Client: I have two sequences to work from. The target is a DUF72 domain-containing protein from Gammaproteobacteria, possibly one domain of a longer chain.

Target: MPFRGFYIGTSGWSFKGWIGDFYPDKIIAREMLGHYANFFETVELNTSFYGTPRKKTIESWYEATPDNFIFSCKASRYITHLKRLKNTKESLTYLLKALEPFGKKLGPILFQLPPRWPVDIERLQNFVKLLPQDHYYTFEFRDKSWLCQSVYDVLHRHKIALCFYDYKGYQSPELITSNFIYIRLHGPESQPYQGHYNRELLSDYADKFIHWQEEAKPVFCYFDNDEKVCAPHDAMVLIQELSVRV

The binder is a 92-residue minibinder, and its starting sequence is the first working design.

Starting binder: SEDDLAERLGLDDDDLEEIREFLNFLNNFDEDEFSFEFLYNILKDQFIQFASEEAVAKFLKEKFGSMSLEDLAKFFKNISEEEFLKFLLKIQ

This is the structural model for those sequences.
């Protein structure tokens, strides 16, 4: 029962393009997380996709954030893109051990699978059996062949969340497969990572999140429309829309 | 243009999304927390999607092998999508 309610934030925090808008004009990179944490209680760590952070780095992030702050973590591309979930026991063990310094601040672990890799149910079944049950996991599927009942059954059986996402006007299925919900918002426009979610659209998301909370499902939602400072402003609007509903 | 370069490379929208995510990482990483070997390896891993491992290793060594970590970091922190696509064309 470590998670309750809504965890709304962005994918990443360290953006030079946010200086002079979301960040003060003279902010330096190491100060960004502390500033971010004044506005948000969570962030999706995306640099972990490319390389495992050092223990010292995780400890500095832990100290820079309040006690209730949550880091969701994108799993290494080595596991998802290079190995494609095959023969990953050692790399998964390495990843999970490397994340231990987050302690109570560790949120769900995201496995984003690559595009143009058709569904392989046996591969998925073998991989999820390796996952220790003391962590929260979610899968984002970028090839639509994975969006099928046999995959949902595997996720549901293992208490793994199907990641909900939008992408270029497409909305993925919103099928609940776990005791939490994980959402990635890539931008409402035809170009990825661009454009504001207007308040009306964010109000619609807030209504859905309240409905899911009524089913005792905590919601993790990360804005990935970072260009022109859309992501942090849209996240703040969604937080406001949620606050008037609770 | 970026559209012309993507067409010449045979890249679709999913490829460009992956490249944009990678460039966001490169533009924003903390060079104090990453080694030269780390940065070199992630560049290699990204580029081998578009060329042979041997061609990529040769290109990276010839282009960047004499640069300090600080100089290499500054270079990639300021690289545009268009410049990055041009590098991919040179490797092919």
């Amino acid at each position: 029962m470590p998670f309750r309610g809504f965890y709304i934030g962005t994918s990443g925090w360290s953006f030079k393009g946010w200086i002079g808008d979301f960040y003060p004009d003279k902010i330096i990179a190491r100060e960004m997380l502390g500033h971010y944490a004044n506005f948000f209680e969570t962030v999706e760590l995306n640099t972990s996709f490319y390389g495992t952070p050092r223990k010292k780095t995780i400890e500095s992030w832990y100290e820079a954030t309040p006690d209730n702050f949550i880091f969701s973590c994108k799993a290494s591309r080595y596991i998802t893109h290079l190995k494609r979930l095959k023969n990953t026991k050692e790399s998964l063990t390495y990843l999970l051990k490397a994340l231990e310094p987050f302690g109570k601040k560790l949120g769900p672990i995201l496995f984003q699978l690559p595009p143009r890799w058709p569904v392989d149910i046996e591969r998925l079944q073998n991989f999820v059996k390796l996952l220790p049950q003391d962590h929260y996991y979610t899968f984002e599927f970028r090839d639509k062949s994975w969006l099928c009942q046999s995959v949902y059954d595997v996720l549901h059986r293992h208490k793994i969340a199907l990641c909900f996402y939008d992408y270029k006007g497409y909305q993925s299925p919103e099928l609940i497969t776990s005791n939490f919900i994980y959402i990635r918002l890539h931008g409402p426009e035809s170009q990825p990572y661009q454009g504001h979610y207007n308040r009306e659209l964010l109000s619609d998301y807030a209504d859905k999140f309240i409905h899911w909370q009524e089913e005792a499902k905590p919601v993790f939602c990360y804005f990935d429309n970072d260009e022109k400072v859309c992501a942090p402003h849209d996240a703040m609007v969604l937080i406001q829309e949620l606050s008037v509903r609770v | 243009s970026e559209d012309d370069l993507a067409e010449r490379l045979g890249l679709d929208d999913d490829d460009l999304e992956e490249i944009r995510e990678f460039l966001n990482f490169l533009n924003n990483f903390d060079e104090d927390e990453f080694s030269f070997e780390f940065l070199y390896n992630i560049l290699k891993d990204q580029f081998i999607q578009f060329a042979s491992e041997e061609a990529v290793a040769k290109f990276l060594k010839e282009k960047f092998g004499s640069m300090s970590l600080e100089d290499l970091a500054k270079f990639f922190k300021n690289i545009s999508e268009e410049e990055f696509l041009k590098f991919l064309l040179k490797i092919q």

What does the site on the target look like?

Consultant: It is a mixed surface. Y50, T47 and W61 lie on target helices, with G51, T52 and R54 in a loop close by. Basic residues surround them: K16, R30 and R77 on helices, K74 on a strand, R116 and K168 in loops. P115, Y167, P192 and Y193 add loop surface, and D226 is a rare acid. So a binder meets both greasy patches and positive charge. Everything here, structures and outcomes alike, is computed from predicted interfaces; no binding has been measured.

Client: The first trial is F38D, on the binder's helix 3. How does it do?

Consultant: It outperforms the starting design in silico by a large margin, so F38D is carried forward. In the starting model, F38 packs against the target's Y50 and G51. D38 gives that up and forms a salt bridge with the target's R54. Nearby, the binder's E33 gains contacts with T47 and W61, while E21 loses its salt bridge with K74. A likely reason for the gain is that an acid answers the positive charge of R54, which phenylalanine cannot do.

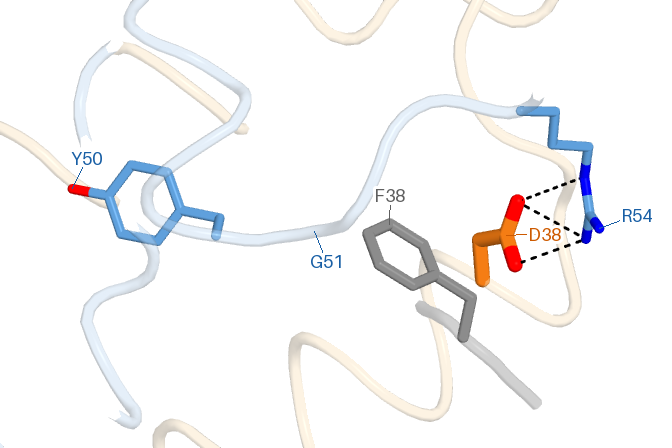
F38D on the binder, old side chain in gray and new one in orange, with the target's Y50, G51 and R54 in blue. These views use one predicted model apiece and draw its polar contacts as dashes; a bond that most other predictions lack is treated as absent in the text.

Client: The second trial makes two changes, D12E and E33L, both in binder loops. What happens?

Consultant: The pair ranks far lower than the working design, which stays as it is. E12 keeps what D12 has, a salt bridge with the target's R116 and packing against it. Position 33 changes more. E33 hydrogen-bonds to T47 and packs on T47, T57 and W61; L33 keeps only the packing on T57 and W61, though its backbone now hydrogen-bonds to R54 and T57. Losing the polar contact with T47 may be what hurts, but the trial doesn't separate the two changes.

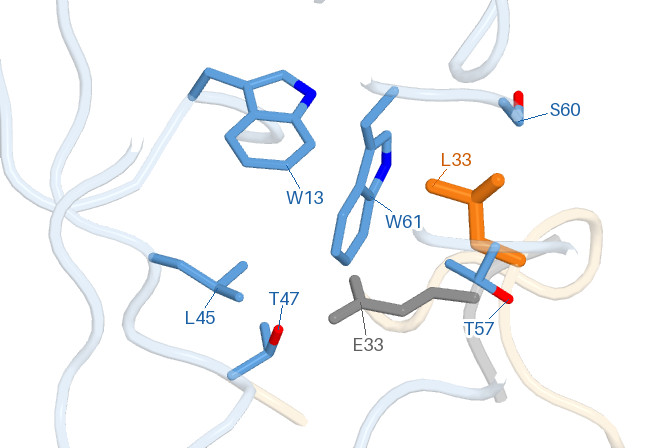
E33L on the binder, with the target's W13, L45, T47, T57, S60 and W61.

Client: Next is D38L, at the position changed in the first trial. Does leucine work there?

Consultant: It is predicted to be strongly damaging, and D38 stays. L38 has no steady contact with the target, and the salt bridge to R54 is gone. The whole binder also shifts in the model, and N27 loses its backbone hydrogen bond to the target's K16. The simplest inference is that leucine has no charge to offer R54. The phenylalanine of the starting design lacks one too, and it also ranks below aspartate.

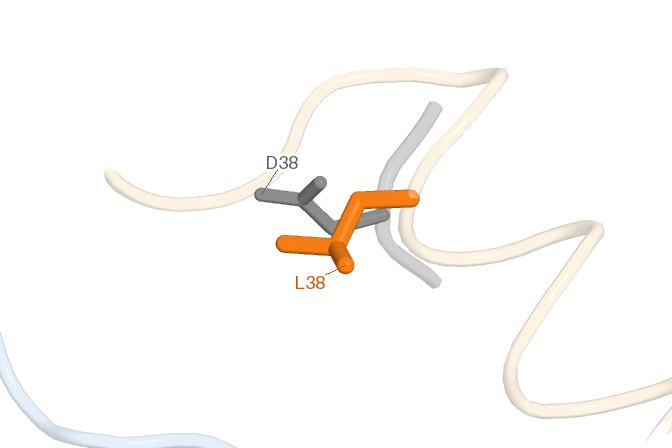
D38L, with the old binder laid onto the new pose; no target residue is close enough to be drawn.

Client: The fourth trial combines D14Y and E18I, both on helix 2. How does that pair compare?

Consultant: It comes out behind in the prediction, by a plain margin, and is not kept. D14 packs on the target's P115 and forms a salt bridge with R116; Y14 packs on both residues but has no charge to pair. E18 has only slight contact with H81 and P115, and I18 has nothing steady. Further away, D38 loses its salt bridge with R54, while D30 and D32 pick up new hydrogen bonds. The lost R54 pairing may account for the drop, but neither change is tested alone here.

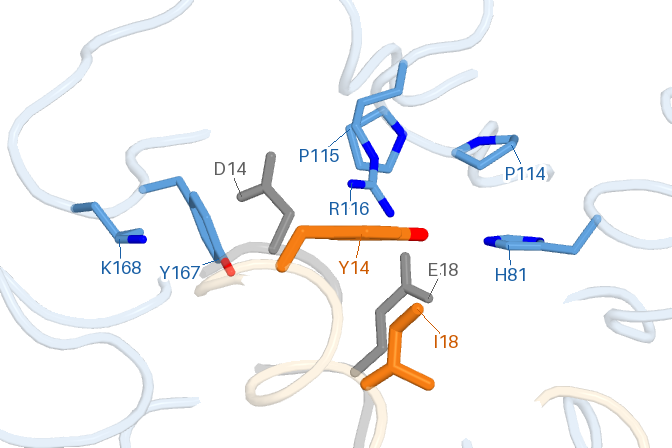
D14Y and E18I on the binder, with the target's H81, P114, P115, R116, Y167 and K168.

Client: The fifth trial pairs E17D on helix 2 with Q46Y on helix 3. What is the result?

Consultant: The pair ranks higher than the working design, and both changes are carried forward. E17 packs on the target's P192. The shorter D17 keeps that packing and adds a hydrogen bond to Y167 and a salt bridge with K168. Q46 has only light contact with Y50 and R77, whereas Y46 packs on both. Each change thus brings new contacts, and a larger aromatic surface beside Y50 plausibly helps, but the credit can't be divided between them.

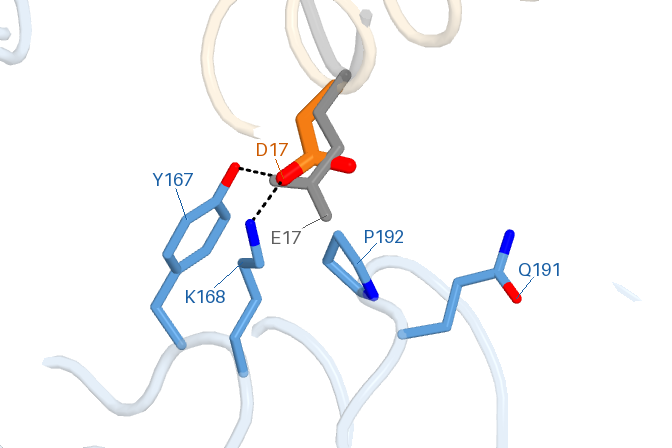
E17D on the binder, with the target's Y167, K168, Q191 and P192.

Client: The sixth trial has three changes: F29Q in a loop, Q49S on helix 3 and A57E on helix 4. Where does it land?

Consultant: It scores level with the working design, so nothing is adopted. F29 has no steady contact, and Q29 only grazes the target's T47. Q49 hydrogen-bonds to R77, and the smaller S49 does the same. Position 57 is out of reach of the target with either residue. The one loss is E33's packing on T57. With so little altered at the interface, a flat result is unsurprising.

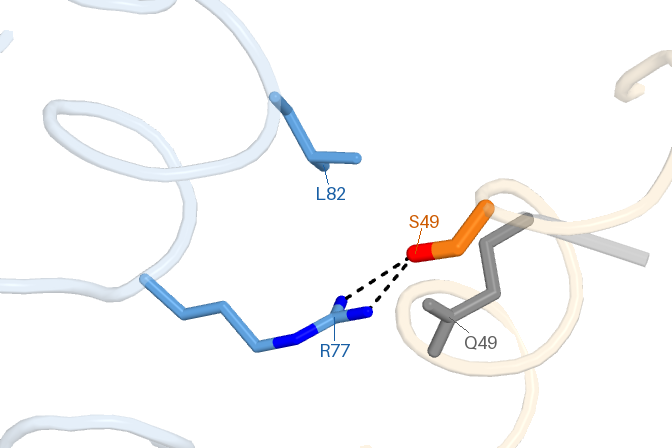
Q49S on the binder, with the target's R77 and L82.

Client: Now D45L by itself, on helix 3. Does it matter?

Consultant: It is predicted to be tolerated, with no real difference, so D45 stays in the working design. D45 has slight contact with the target's R77, while L45 packs on Y78 instead. Swapping a weak contact with a basic residue for a greasy one seems to even out.

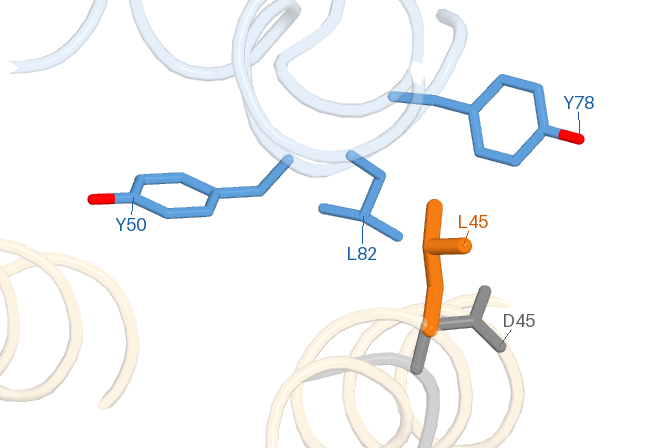
D45L on the binder, with the target's Y50, Y78 and L82.

Client: The eighth trial joins F22Y on helix 2 to a different residue at 45, D45V. How does it fare?

Consultant: It underperforms the working design in silico, plainly though not drastically, and is dropped. Y22 keeps everything listed for F22: the packing on the target's Y50 and a hydrogen bond from the binder's backbone to Y50. V45 lightly touches L82 where D45 touches R77. Elsewhere E18 gains a salt bridge with R77, but Y46 no longer packs on Y50. That last loss could explain the result, though the contacts don't say which change causes it.

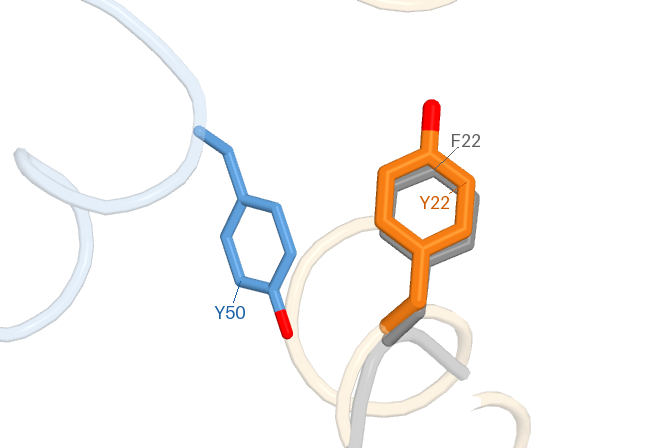
F22Y on the binder, with the target's Y50.

Client: The ninth trial is F34G, in a loop, together with Q49S. What does the prediction say?

Consultant: The pair scores below the working design, and F34 and Q49 both remain. F34 packs on the target's T47 and G51, but G34 offers no side chain and has only slight contact with R54. Around it, E33 loses its contacts with T47, and F22 loses its backbone hydrogen bond to Y50. S49 still hydrogen-bonds to R77, as in the sixth trial. Missing bulk at position 34 is therefore the likelier cause, though not a proven one.

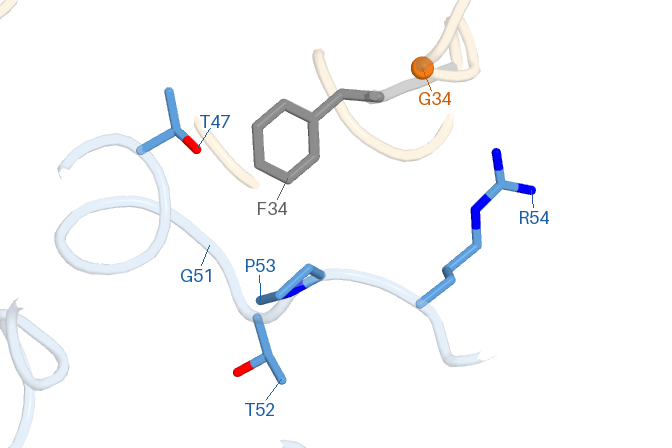
F34G on the binder, with the target's T47, G51, T52, P53 and R54.

Client: Next is D32L, a single change in the same loop region. Is the charge needed there?

Consultant: Apparently not: the variant ranks about even with the working design, which is left unchanged. D32 forms a salt bridge with the target's R30. L32 packs on A29 and R30 instead, and its backbone hydrogen-bonds to T57. The new packing may make up for the lost charge pair.

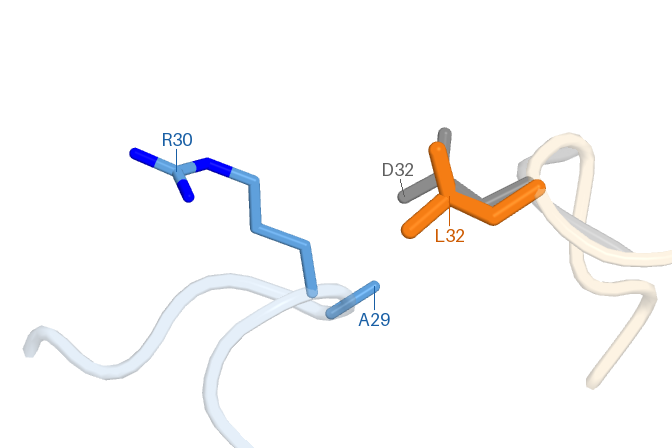
D32L on the binder, with the target's A29 and R30.

Client: The eleventh trial is I42K, on helix 3. Can that position take a lysine?

Consultant: The change is predicted to be highly damaging, and I42 stays. I42 packs on the target's Y50 and G51, while K42 makes only slight contact with them. Two neighbors suffer as well: N24 loses its hydrogen bond to D226, and Y46 stops packing on Y50. A charged, flexible side chain is probably a poor substitute for a greasy one against this patch.

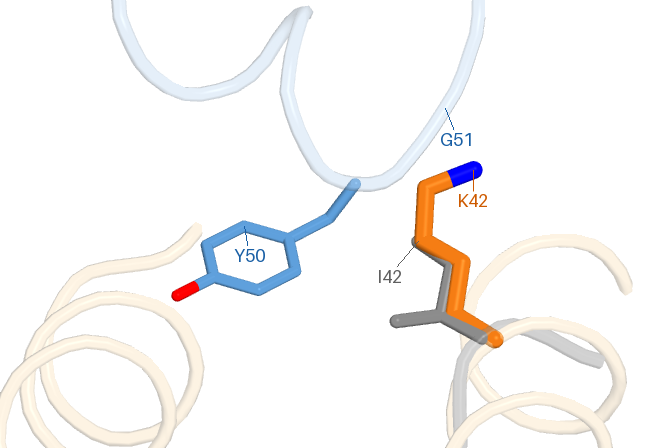
I42K on the binder, with the target's Y50 and G51.

Client: The twelfth trial makes three changes at once: D13F and F25W on helix 2, and Y46D on helix 3. What comes of it?

Consultant: The triple variant falls far behind in the prediction and is rejected. The model doesn't settle on a reliable placement for it, so its new contacts can't be read. In the working design, D13 lightly touches the target's K168, F25 packs on T47 and Y50, and Y46 packs on Y50 and R77. Two aromatic contacts are thus disturbed together, which may be too much, but no single change can be blamed.

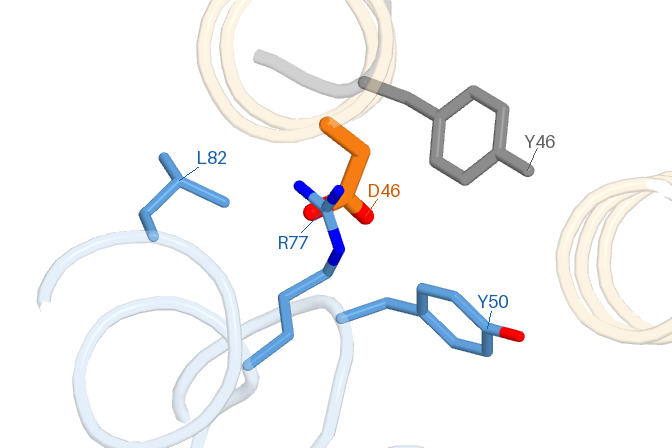
Y46D on the binder, laid onto the earlier design's pose, with the target's Y50, R77 and L82.

Client: Position 34 comes up again, now as F34K alone. How does lysine compare with phenylalanine?

Consultant: It ranks far below it, so F34 is retained. K34 only skims the target's T47 and G51, where F34 packs firmly, and I42 loses its packing on G51. Lysine's charge likely suits this spot badly, with the target's R54 close by and also positive.

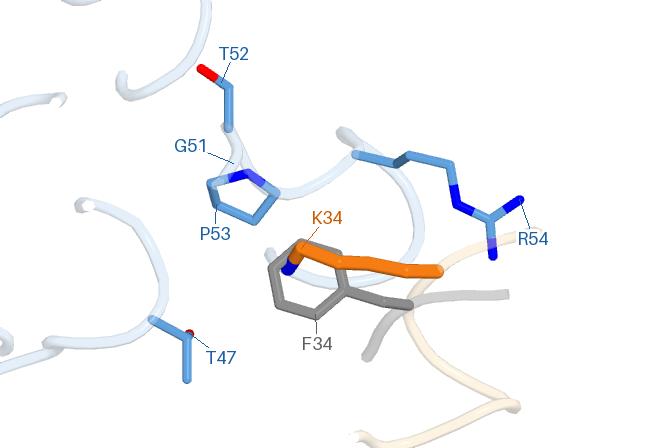
F34K on the binder, with the target's T47, G51, T52, P53 and R54.

Client: Position 14 returns too, as D14V with no partner. What changes?

Consultant: Very little: valine is predicted to be tolerated, and D14 stays by default. D14 packs on the target's P115 and forms a salt bridge with K168. V14 gives up the charge pair but packs on both P115 and R116. Greasy contact seems to offset the missing charge. It also suggests that losing the acid at 14 is not enough to explain the fourth trial.

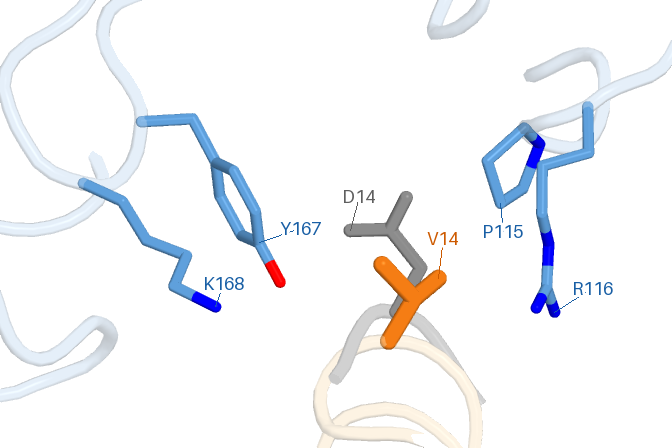
D14V on the binder, with the target's P115, R116, Y167 and K168.

Client: The fifteenth trial puts D45S and Y46F together on helix 3. Does the pair move the ranking?

Consultant: No, it comes out even with the working design and isn't adopted. S45 makes slight contact with the target's R77 and L82. F46 touches Y50 and R77 more lightly than Y46 does. Against that, E18 gains a salt bridge with R77, and S35 gains a hydrogen bond to R54. These gains and losses may simply cancel.

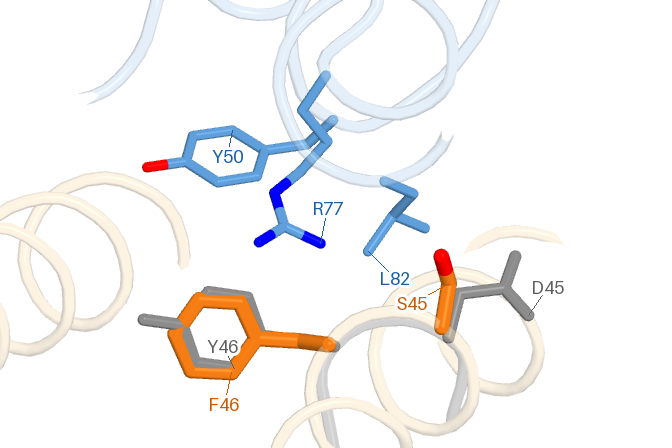
Y46F and D45S on the binder, with the target's Y50, R77 and L82.

Client: The sixteenth trial groups D45L, Y46F and Q49S, all on helix 3. How does this combination do?

Consultant: It scores above the working design, and all three changes are carried forward. F46 packs on the target's Y50 and R77 just as Y46 does. S49 keeps the hydrogen bond to R77, the backbone at L45 adds another, and E18 gains a salt bridge with the same arginine. More contact with R77 is a plausible reason. D45L alone makes no difference, and Y46F and Q49S bring no gain in their earlier pairings, so the benefit belongs to the set.

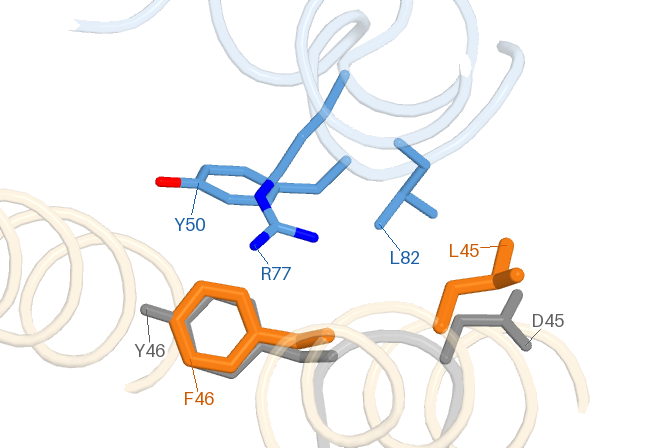
Y46F and D45L on the binder, with the target's Y50, R77 and L82.

Client: The seventeenth trial is D15W, on helix 2. What does tryptophan do there?

Consultant: It neither gains nor loses noticeably in the prediction, so D15 stays. D15 forms a salt bridge with the target's R116, whereas W15 just touches R77. N27 also loses a hydrogen bond to K16. The binder's D12 still pairs with R116, which may be why the loss costs so little.

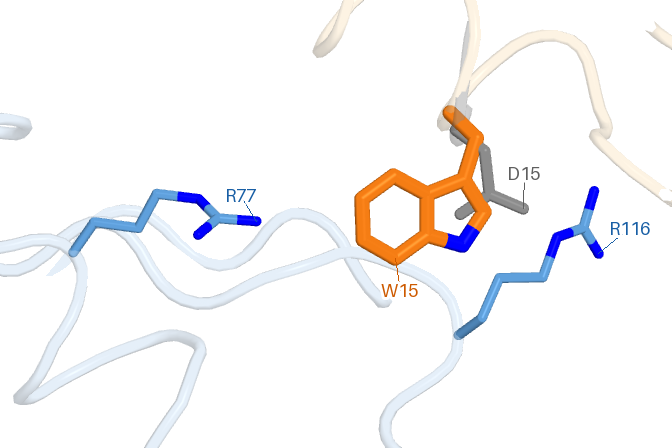
D15W on the binder, with the target's R77 and R116.

Client: That is the last trial. Which design is the overall best?

Consultant: The one from the sixteenth trial. It differs from the start by E17D, F38D, D45L, Q46F and Q49S, and is predicted to rank far above it.

Final binder: SEDDLAERLGLDDDDLDEIREFLNFLNNFDEDEFSFEDLYNILKLFFISFASEEAVAKFLKEKFGSMSLEDLAKFFKNISEEEFLKFLLKIQ

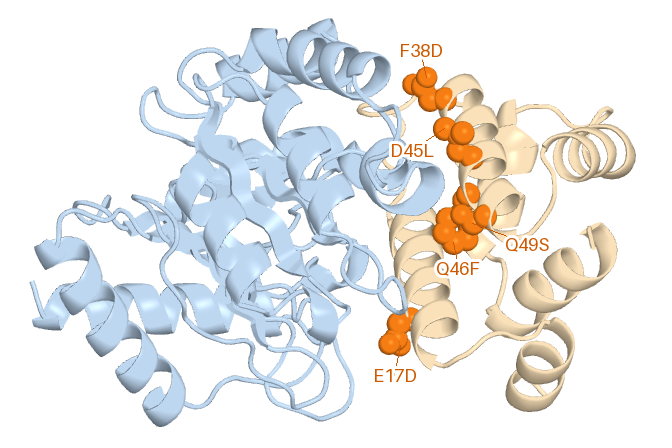
The whole final complex, target in pale blue and binder in pale orange, with the side chains that differ from the start as orange spheres.

Client: What, then, does this target want from a binder?

Consultant: The predictions favor a greasy core with acids around it. The core faces the target's Y50, G51 and T47. I42 and F34 carry much of it: lysine is heavily penalized at either position, and glycine at 34 also ranks lower, though alongside Q49S. F22 and F25 pack here too, but their replacements are tested only in company, so keeping them is the cautious choice. Position 46 appears to suit an aromatic, since tyrosine and phenylalanine both appear in improved designs; aspartate there fails only as part of a triple change.

Client: And the charged positions?

Consultant: D38 is the clearest case. Facing R54, aspartate ranks far above both phenylalanine and leucine. E33 is worth keeping for its contacts with T47, T57 and W61, with some doubt because E33L is tried only with D12E. D17 reaches Y167 and K168, but it shares its credit with the change at 46. E18 and S49 both meet R77 in the final model.

Not every acid is essential, however. V14, L32 and W15 are each tolerated alone, even though each gives up a salt bridge. At 45, leucine is neutral alone and helpful only within its set.

Client: What should a designer avoid?

Consultant: Avoid lysine against the Y50 and G51 patch, lost bulk at 34, and an uncharged residue opposite R54. Be wary as well of changing several core contacts at once: when such a variant fails, the prediction can't show which change is responsible.